Interviewer: The site on RecX, a regulatory protein from Dasania, mixes greasy helical side chains with arginines and glutamates. How does a nanobody cover the first kind while satisfying the charges of the second?

The target sequence is: MEDYHQADDAARELEPEQSSKKSPKKKPQLKPENPSRDIRLAAMNLLARREHGYQELLTKLGSKFSKSEHHPPELITEQLQILREQGLQSDERFVEAFINSKKNSGKGPMVVRQQLQQKGLSAELIALSLEAVEDEWFALAQDLYERKYQGRPIADHKEKAKRMRFMQSRGFSFDHFIHLLDTPSI

The starting nanobody is: QVQLQESGGGLVQAGGSLRLSCAASGQTGSILFSGWFRQAPGKEREFVALIVMSDGTTYYADSVQGRFTISRDNAETTVYLQMNSLKPEDTAVYYCAAKADPRGRGSSSTHYWGQGTQVTVSS

Here is the predicted structure of the unmutated complex.
């Protein structure tokens, strides 16, 4: 697919009528046989390893082909749209995979929302995807709290405020963990 | 959930041929594409070939183009890699891979890998 040896249609950039002076640094550059397929191959290589967001792929492929005049940005966009239409790339699947990864690392929905917004995902898709797992955040908050504090009692108001800040910094709303702060510890 | 089982690896002389098989089981109708990666000792896992289930489109790494052919059975539950004109550089563990669309089934994974099969090409 990336065929650098196709000779005839990639005719030399330098014609025979050019000046008699030779430029030993330059070689004629062969036109790729199928620039669109090169882009799809690179995209499918990435998609085969994990889900990717549309903007993420656009950025990676833009960087990969940044110095190629035969793989311009508009061609990259066109090919990614084909893969999206085929369902091979999906922002919906990417967001679901991202949410699962962040839940497994102890992050709550506010952090997940912020990070997905930074990746260029739509607010509507983010909201729908977070709502789909809304019933999990209470249990995840409890698991994080118990792992961090291991049943140690809250000695005073300062400790309670510190624990609130920790849970909020991980992306949980007050509603997710308030009941943990009011439970007496042994 | 999808399970993948490779077979067909082994030892072969340079210039020879092998055919790898990858049998999928479970919710195989959800597979969007399937293919092969390989990993030589001390190297990163590298793409070899894949096939798109919806239309049969194939993609090959430059290093195997023209020598390897990916295909599938009519039931689309088994994917094959025909490896011809094998070279010592093809020596690696070959992994079957599949990408599935869970369609909200609650699965935490959309990418599945086999355990790998060794291919050794002697000079």
């Amino acid at each position: 697919m990336e065929d650098y040896h196709q000779a005839d249609d990639a005719a030399r950039e330098l014609e025979p009528e050019q000046s008699s002076k030779k430029s030993p640094k330059k070689k004629p550059q062969l036109k790729p046989e199928n620039p669109s397929r090169d882009i799809r191959l690179a995209a499918m290589n990435l998609l085969a390893r994990r889900e990717h967001g549309y903007q993420e792929l656009l950025t990676k492929l833009g960087s990969k082909f940044s110095k190629s005049e035969h793989h311009p940005p508009e061609l990259i966009t066109e090919q990614l749209q084909i893969l999206r239409e085929q369902g091979l790339q999906s922002d919906e699947r990417f967001v679901e995979a991202f949410i699962n990864s962040k839940k497994n690392s102890g992050k709550g929905p506010m952090v997940v929302r912020q990070q997905l917004q930074q990746k260029g995902l739509s607010a509507e898709l983010i909201a729908l995807s977070l709502e789909a797992v809304e019933d999990e955040w209470f249990a995840l908050a409890q698991d994080l709290y118990e792992r961090k504090y291991q049943g140690r009692p809250i000695a005073d108001h300062k400790e309670k405020a510190k624990r609130m800040r920790f849970m909020q910094s991980r992306g949980f709303s007050f509603d997710h963990f308030i009941h943990l702060l009011d439970t007496p510890s042994i | 959930q999808v399970q993948l089982q490779e077979s067909g690896g082994g030892l072969v002389q340079a210039g020879g041929s092998l055919r790898l098989s990858c049998a999928a089981s479970g919710q195989t109708g959800s597979i969007l594409f399937s293919g092969w990666f390989r990993q030589a000792p001390g190297k990163e896992r590298e793409f070899v070939a894949l096939i798109v289930m919806s239309d049969g489109t194939t993609y090959y790494a430059d290093s195997v183009q023209g020598r390897f052919t990916i295909s599938r059975d009519n039931a689309e539950t088994t994917v094959y890699l025909q490896m011809n004109s094998l070279k010592p550089e093809d020596t690696a563990v070959y992994y079957c891979a599949a990408k599935a669309d869970p369609r909200g089934r609650g699965s935490s994974s959309t990418h599945y890998w086999g355990q790998g099969t060794q291919v050794t090409v002697s000079s």

Designer: Every structure and outcome here is a prediction, with no binding measurements behind it. Numbering is sequential along each chain, not an antibody scheme. At the start, binder F33, L50, V52 and Y59 cover the patch around target M44 and L88, while binder H111 sits against the target's L47 to E51 stretch. Each step swaps binder residues in the reference, the best design so far.

Interviewer: What does L32->V/D55->N/P102->L do?

Designer: It is predicted to weaken binding sharply. In the reference, L32 in CDR1 grazes target L88, D55 in CDR2 hydrogen-bonds to target Q86, and P102 in CDR3 rests on target R93. The variant has no reliable placement, so I can't single out a swap.

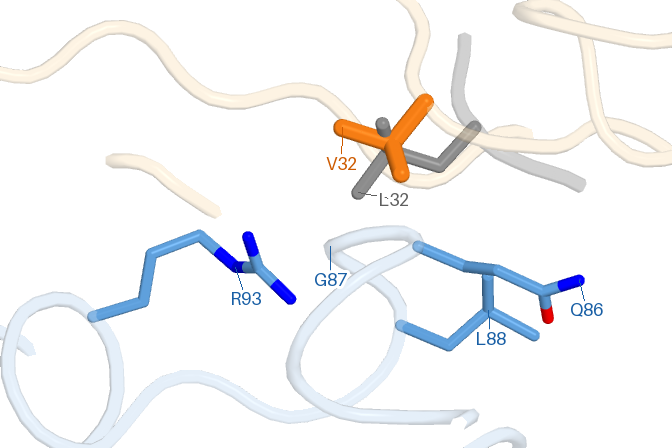
L32->V near target Q86, G87, L88 and R93, with the old side chain gray, the new one orange and target residues blue. Here and below, any dashes link polar atoms that lie close in one sampled model; the discussion ignores those that don't recur across predictions.

Interviewer: And T58->Q/D101->Y/S107->Y?

Designer: The modelled interaction gets much weaker, again without a trustworthy pose. T58 bonds to target R37 through backbone, while D101 and S107 only brush target R93 and N100. Two tyrosines might crowd CDR3, but that is conjecture.

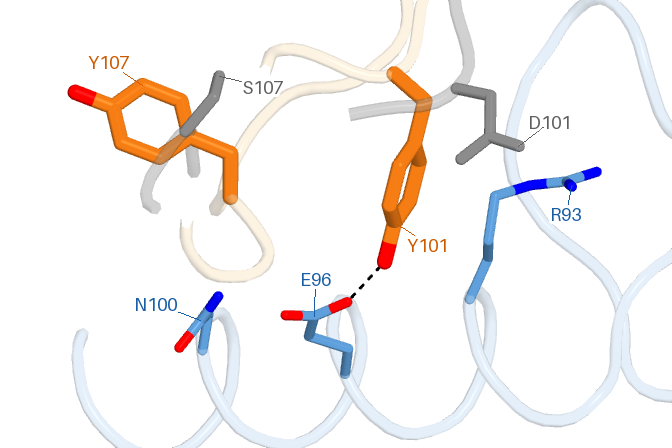
S107->Y and D101->Y near target R93, E96 and N100.

Interviewer: How about F33->K/Y59->F/P102->V?

Designer: That is predicted to be very harmful, and no convincing complex forms. F33 normally covers target M44, L47, A48 and L88, an awkward setting for a charge. Phenylalanine at 59 also lacks the hydroxyl that can bond to target R40.

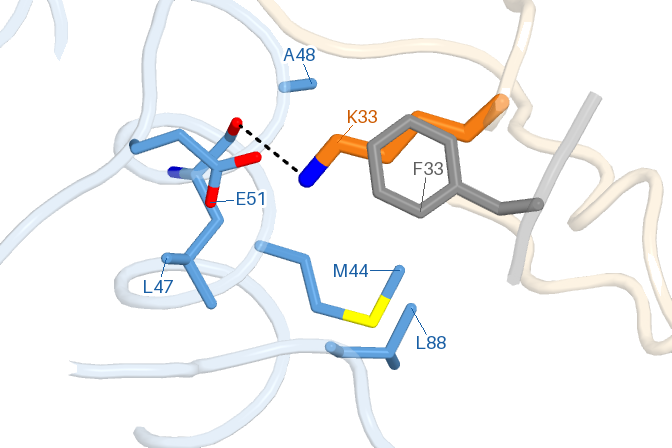
F33->K beside target M44, L47, A48, E51 and L88.

Interviewer: What about L32->I/D55->E/T58->N?

Designer: Predicted binding weakens greatly, with no dependable pose. The swaps are chemically mild, though a longer acid at 55 could disturb the bond to target Q86. The contacts don't settle the cause.

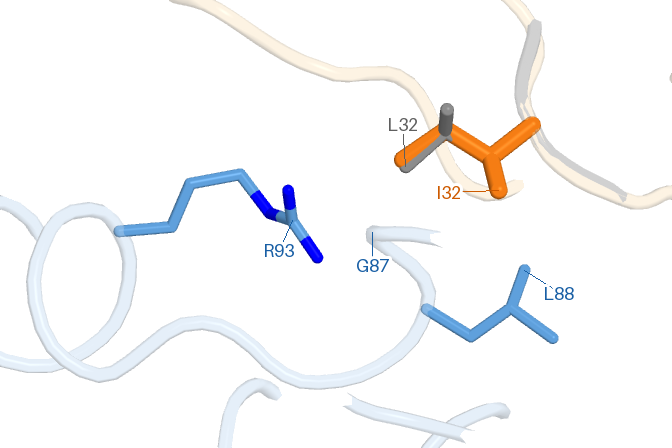
L32->I laid onto the reference pose, near target G87, L88 and R93.

Interviewer: Take L50->Y/S107->E/T110->Y.

Designer: The modelled interaction is far weaker, and the binder can't be placed with confidence. L50 lies against target M44, and T110 hydrogen-bonds to target E51. Bulky rings may fit poorly in either spot.

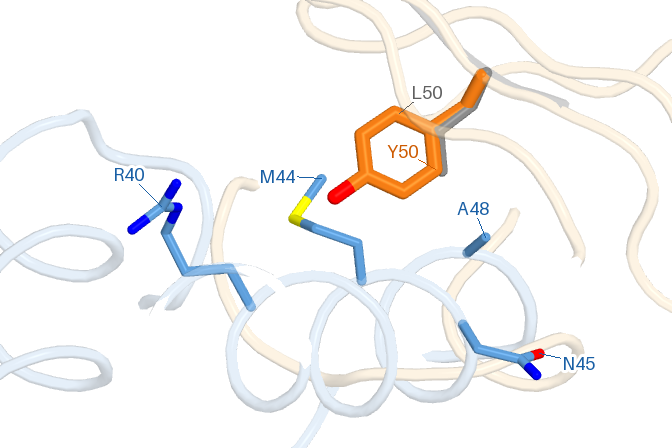
L50->Y laid onto the reference pose, near target R40, M44, N45 and A48.

Interviewer: And T57->S/K99->L/D101->V?

Designer: This is predicted to strengthen binding, and it becomes the reference. In CDR3, K99 has a salt bridge to target E51 but also sits near the positive target R93. Leucine gives up both and lightly touches those residues, L47 and L88. V101 now packs against R93, and binder T110 against E51, while position 57 stays out of contact. Removing the repulsion and adding nonpolar surface may outweigh the lost bridge.

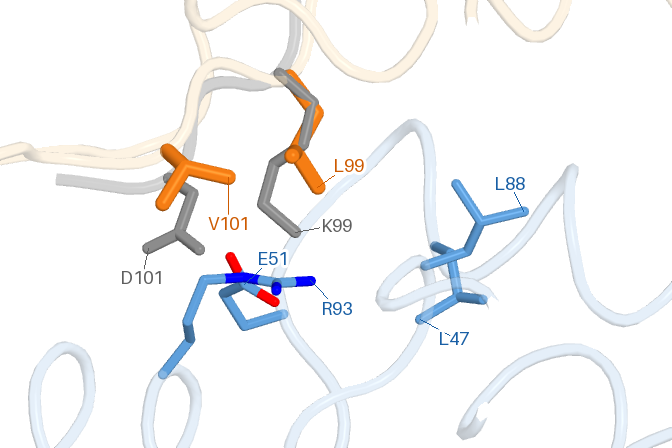
K99->L and D101->V near target L47, E51, L88 and R93.

Interviewer: Where does V52->L/S54->T/D55->S lead?

Designer: To a much weaker modelled interaction. The larger L52 reaches target Q86 as well as L88, but T54 and S55 have no stable contact, so the position 55 bond to Q86 goes. The binder shifts, and its F33 leaves target M44 and L47. A new salt bridge from binder D62 to target R37 apparently can't compensate.

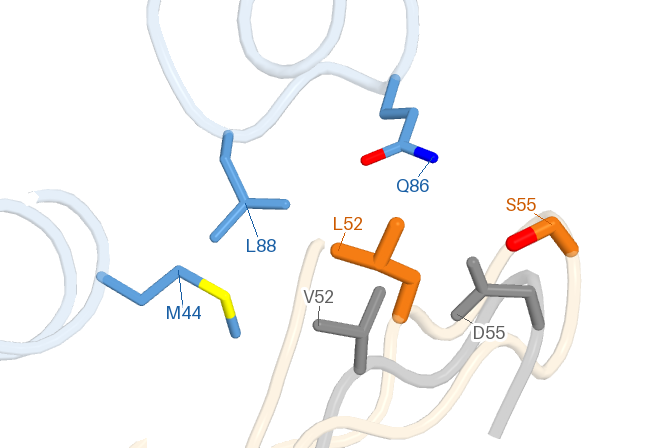
V52->L and D55->S near target M44, Q86 and L88.

Interviewer: What of L50->M/Y59->N/R105->I?

Designer: It is predicted to weaken binding. M50 keeps target M44 and adds A48, while I105 has no lasting contact. N59 still bonds to target R40 but loses the ring's packing on L41 and M44, and the pose moves. That suggests tyrosine supplies useful surface as well as a hydrogen bond.

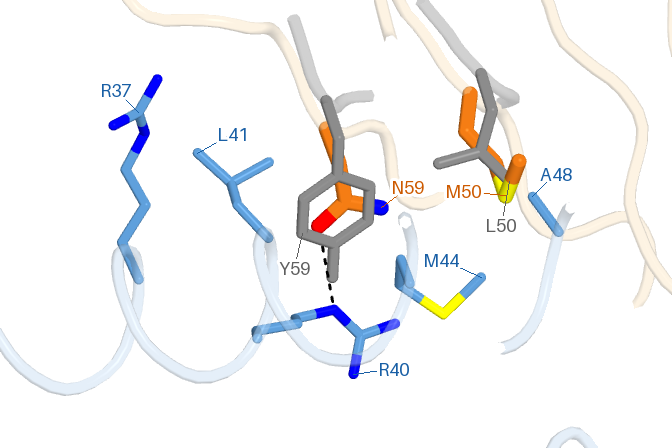
Y59->N and L50->M near target R37, R40, L41, M44 and A48.

Interviewer: And P102->D/S107->T/H111->Y?

Designer: The modelled interaction gets weaker. Y111 keeps histidine's bonds to the target backbone at L47 and R50, T107 engages target R93 and E96, and D102 has no steady partner. But the binder moves, its F33 losing target L47 and its T110 losing E51. The larger ring may be responsible.

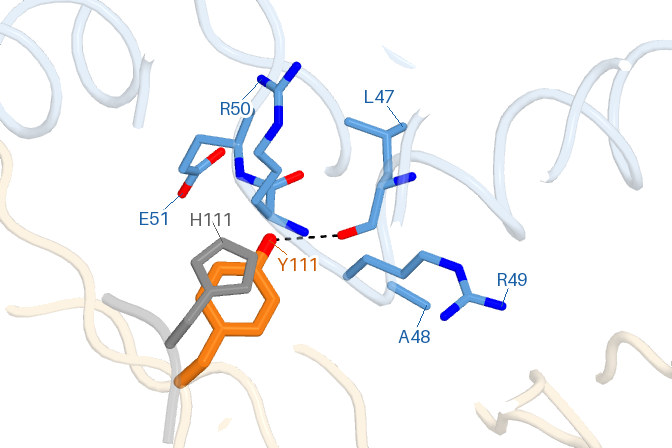
H111->Y beside target L47, A48, R49, R50 and E51.

Interviewer: How does L50->M/T58->D/H111->Q fare?

Designer: It is predicted to be severely harmful. M50 stays on target M44, but D58 loses the backbone bond to R37. Q111 merely skims target A48 and R49, without histidine's backbone bonds. In the shifted pose, binder F33 and F37 also lose packing. A flexible amide seems a poor substitute for the ring.

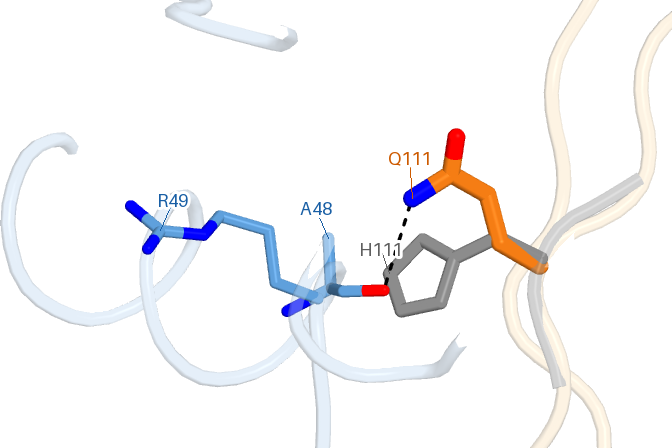
H111->Q near target A48 and R49, with the old binder laid onto the new pose.

Interviewer: Consider S34->M/R103->P/G106->P.

Designer: That is predicted to be harmless, with no clear gain, so the reference stays. Positions 34 and 103 have no regular target contact before or after, and 106 just brushes target E96 either way. Binder T110 loses its packing on target E51 at little apparent cost.

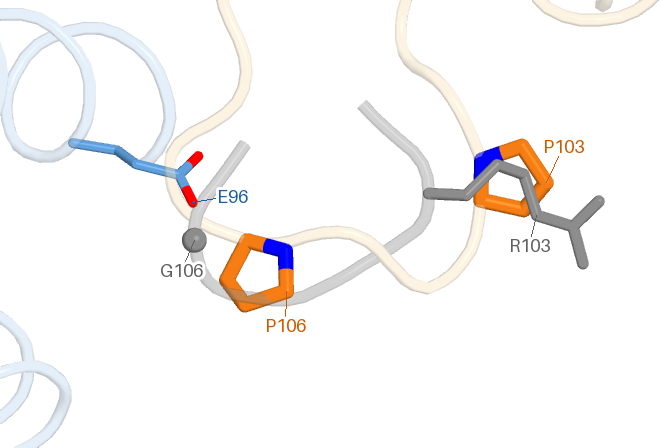
G106->P and R103->P, with target E96.

Interviewer: And G29->S/P102->D/G106->P?

Designer: The modelled interaction gets stronger, and this becomes the reference. S29 and D102 have no steady target contact, and P106 only grazes target R93. The gains are next door: binder R105 forms a salt bridge with target E96, and S107 bonds to E96 and packs against E92, although T110 lets go of E51. CDR3 is probably reshaped, perhaps stiffened by proline. Both CDR3 swaps appear in earlier steps without a gain, so the combination may matter.

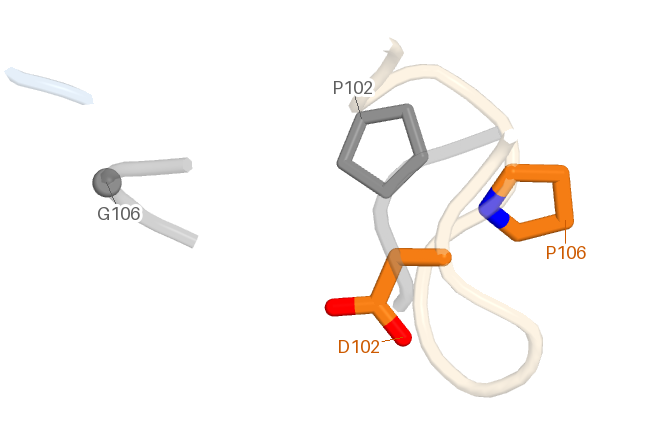
G106->P and P102->D, with the old binder laid onto the new pose and no target residue close enough to draw.

Interviewer: What happens with L32->P/S107->T/H111->S?

Designer: Predicted binding weakens drastically, leaving no credible pose. Serine is probably too short to replace H111 against the target's L47 to E51 stretch. Proline could also distort CDR1, and threonine could disturb the bond to target E96.

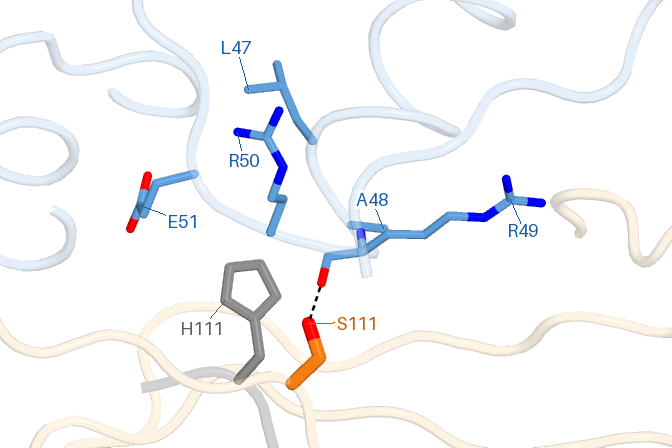
H111->S beside target L47, A48, R49, R50 and E51.

Interviewer: And L32->M/V101->T/S107->D?

Designer: This is predicted to be harmful. M32 gains packing on target R93, which 101 touches lightly before and after. D107 remains against target E92 but loses serine's hydrogen bond to E96. An acid between two glutamates is a plausible liability.

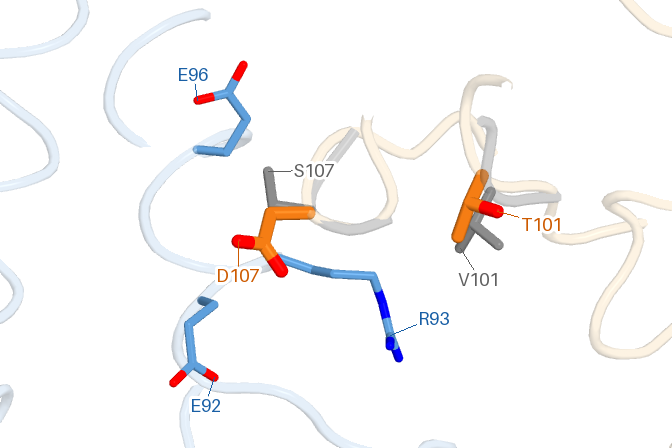
S107->D and V101->T near target E92, R93 and E96.

Interviewer: How about L50->Y/T58->V/Y59->H?

Designer: The modelled interaction weakens a great deal. Y50 still meets target M44, but V58 loses the bond to R37. H59 only leans on target R40, giving up tyrosine's hydrogen bond and its contacts with L41 and M44. Binder S107 also leaves both target glutamates. The smaller ring at 59 may lack the necessary reach.

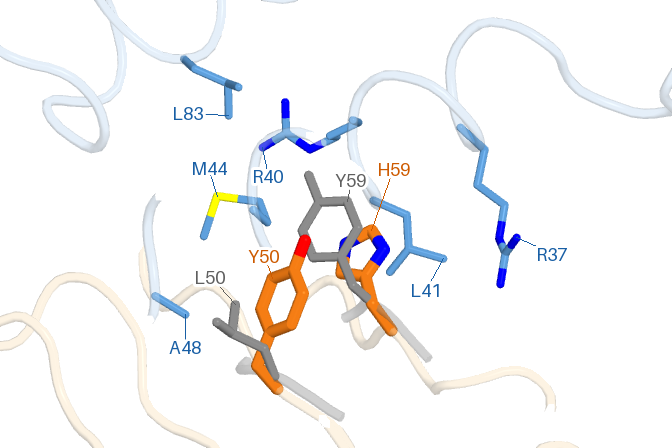
Y59->H and L50->Y near target R37, R40, L41, M44, A48 and L83.

Interviewer: What about L99->K/V101->S/P106->G?

Designer: It is predicted to weaken binding substantially. K99 regains its salt bridge to target E51, along with the unfavorable closeness to R93. S101 and G106 lose their light touch on R93, and binder R105 and S107 detach from target E96. This fits the idea that the loop's shape matters more than that bridge.

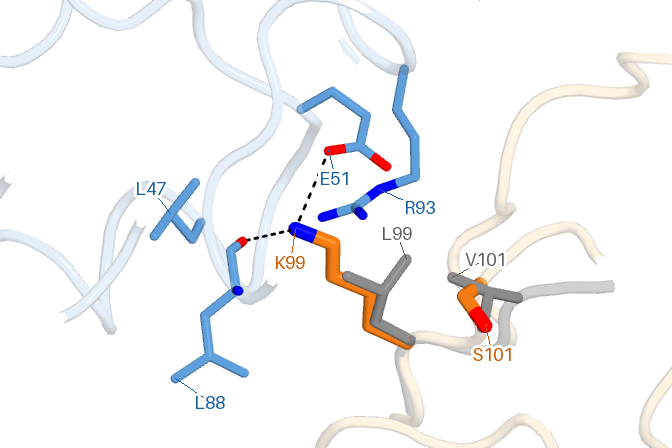
L99->K and V101->S near target L47, E51, L88 and R93, with the old binder laid onto the new pose.

Interviewer: And L50->F/Y59->D/H111->F?

Designer: The modelled interaction becomes far weaker, and the pose changes. F50 stays on target M44. D59 makes a salt bridge with target R40 but forfeits tyrosine's packing. F111 lies against target L47 and A48, yet its ring cannot form histidine's hydrogen bonds. Each of those two positions seems to need packing and polarity together.

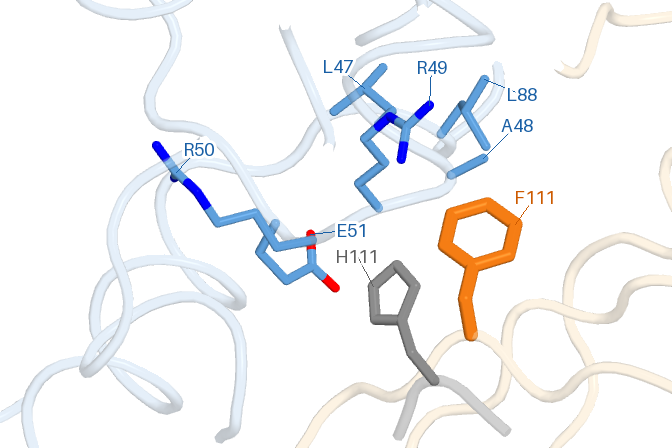
H111->F near target L47, A48, R49, R50, E51 and L88.

Interviewer: What does F33->H/R105->K/S107->R do?

Designer: It is predicted to be strongly harmful. H33 only skims target M44, L47, A48 and L88, which phenylalanine covers closely, perhaps because it is smaller and more polar. K105 loses the salt bridge to target E96, and R107 keeps E92 but loses its bond to E96. Positive charge alone appears insufficient there. Binder D55 and Y59 lose their hydrogen bonds too.

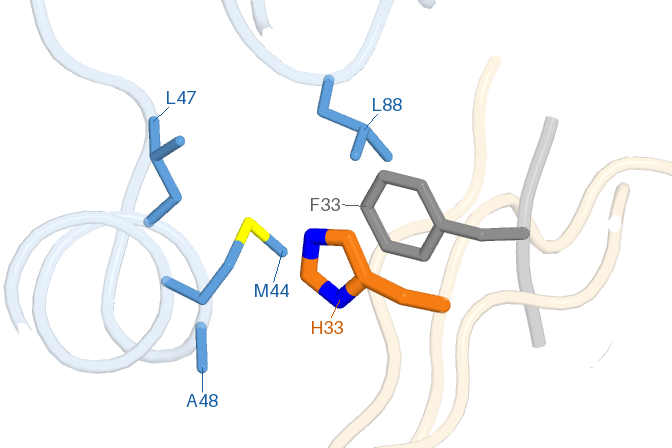
F33->H beside target M44, L47, A48 and L88.

Interviewer: Which design comes out best overall?

Designer: The one carrying G29->S/T57->S/K99->L/D101->V/P102->D/G106->P. Its predicted binding is far stronger than the start's, with a confidently modelled interface.

Its sequence is: QVQLQESGGGLVQAGGSLRLSCAASGQTSSILFSGWFRQAPGKEREFVALIVMSDGSTYYADSVQGRFTISRDNAETTVYLQMNSLKPEDTAVYYCAALAVDRGRPSSSTHYWGQGTQVTVSS

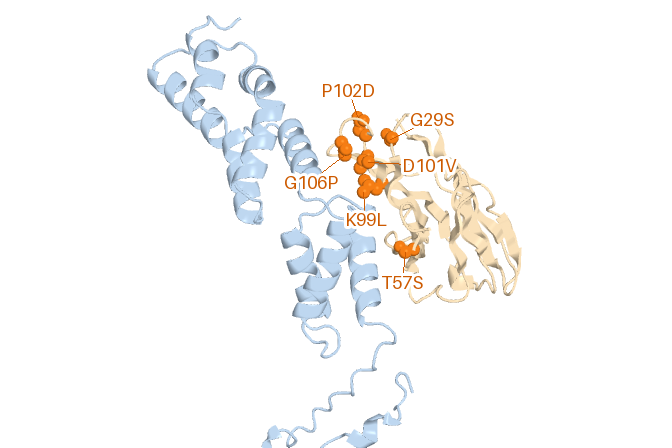
The final complex, with the target pale blue, the binder pale orange and side chains that differ from the start as orange spheres.

Interviewer: So what does this target want from a binder?

Designer: The predictions favor a nonpolar core, with binder F33, L50 and V52 over target M44, L47, A48 and L88, flanked by framework F37 and F47. They favor rings that both pack and hydrogen-bond: Y59 at target R40, and H111 along the target's L47 to E51 stretch. Binder D55 and T58 hold the edge at target Q86 and R37. In CDR3, they favor nonpolar residues at 99 and 101, and a loop that presents R105 and a small hydroxyl at 107 to target E96, with S109 bonding to E51.

Since the swaps come in groups, the warnings are inferences: avoid polar residues at 33, replacements for Y59 or H111, lysine at 99 near target R93, and an acid at 107 among the target's glutamates.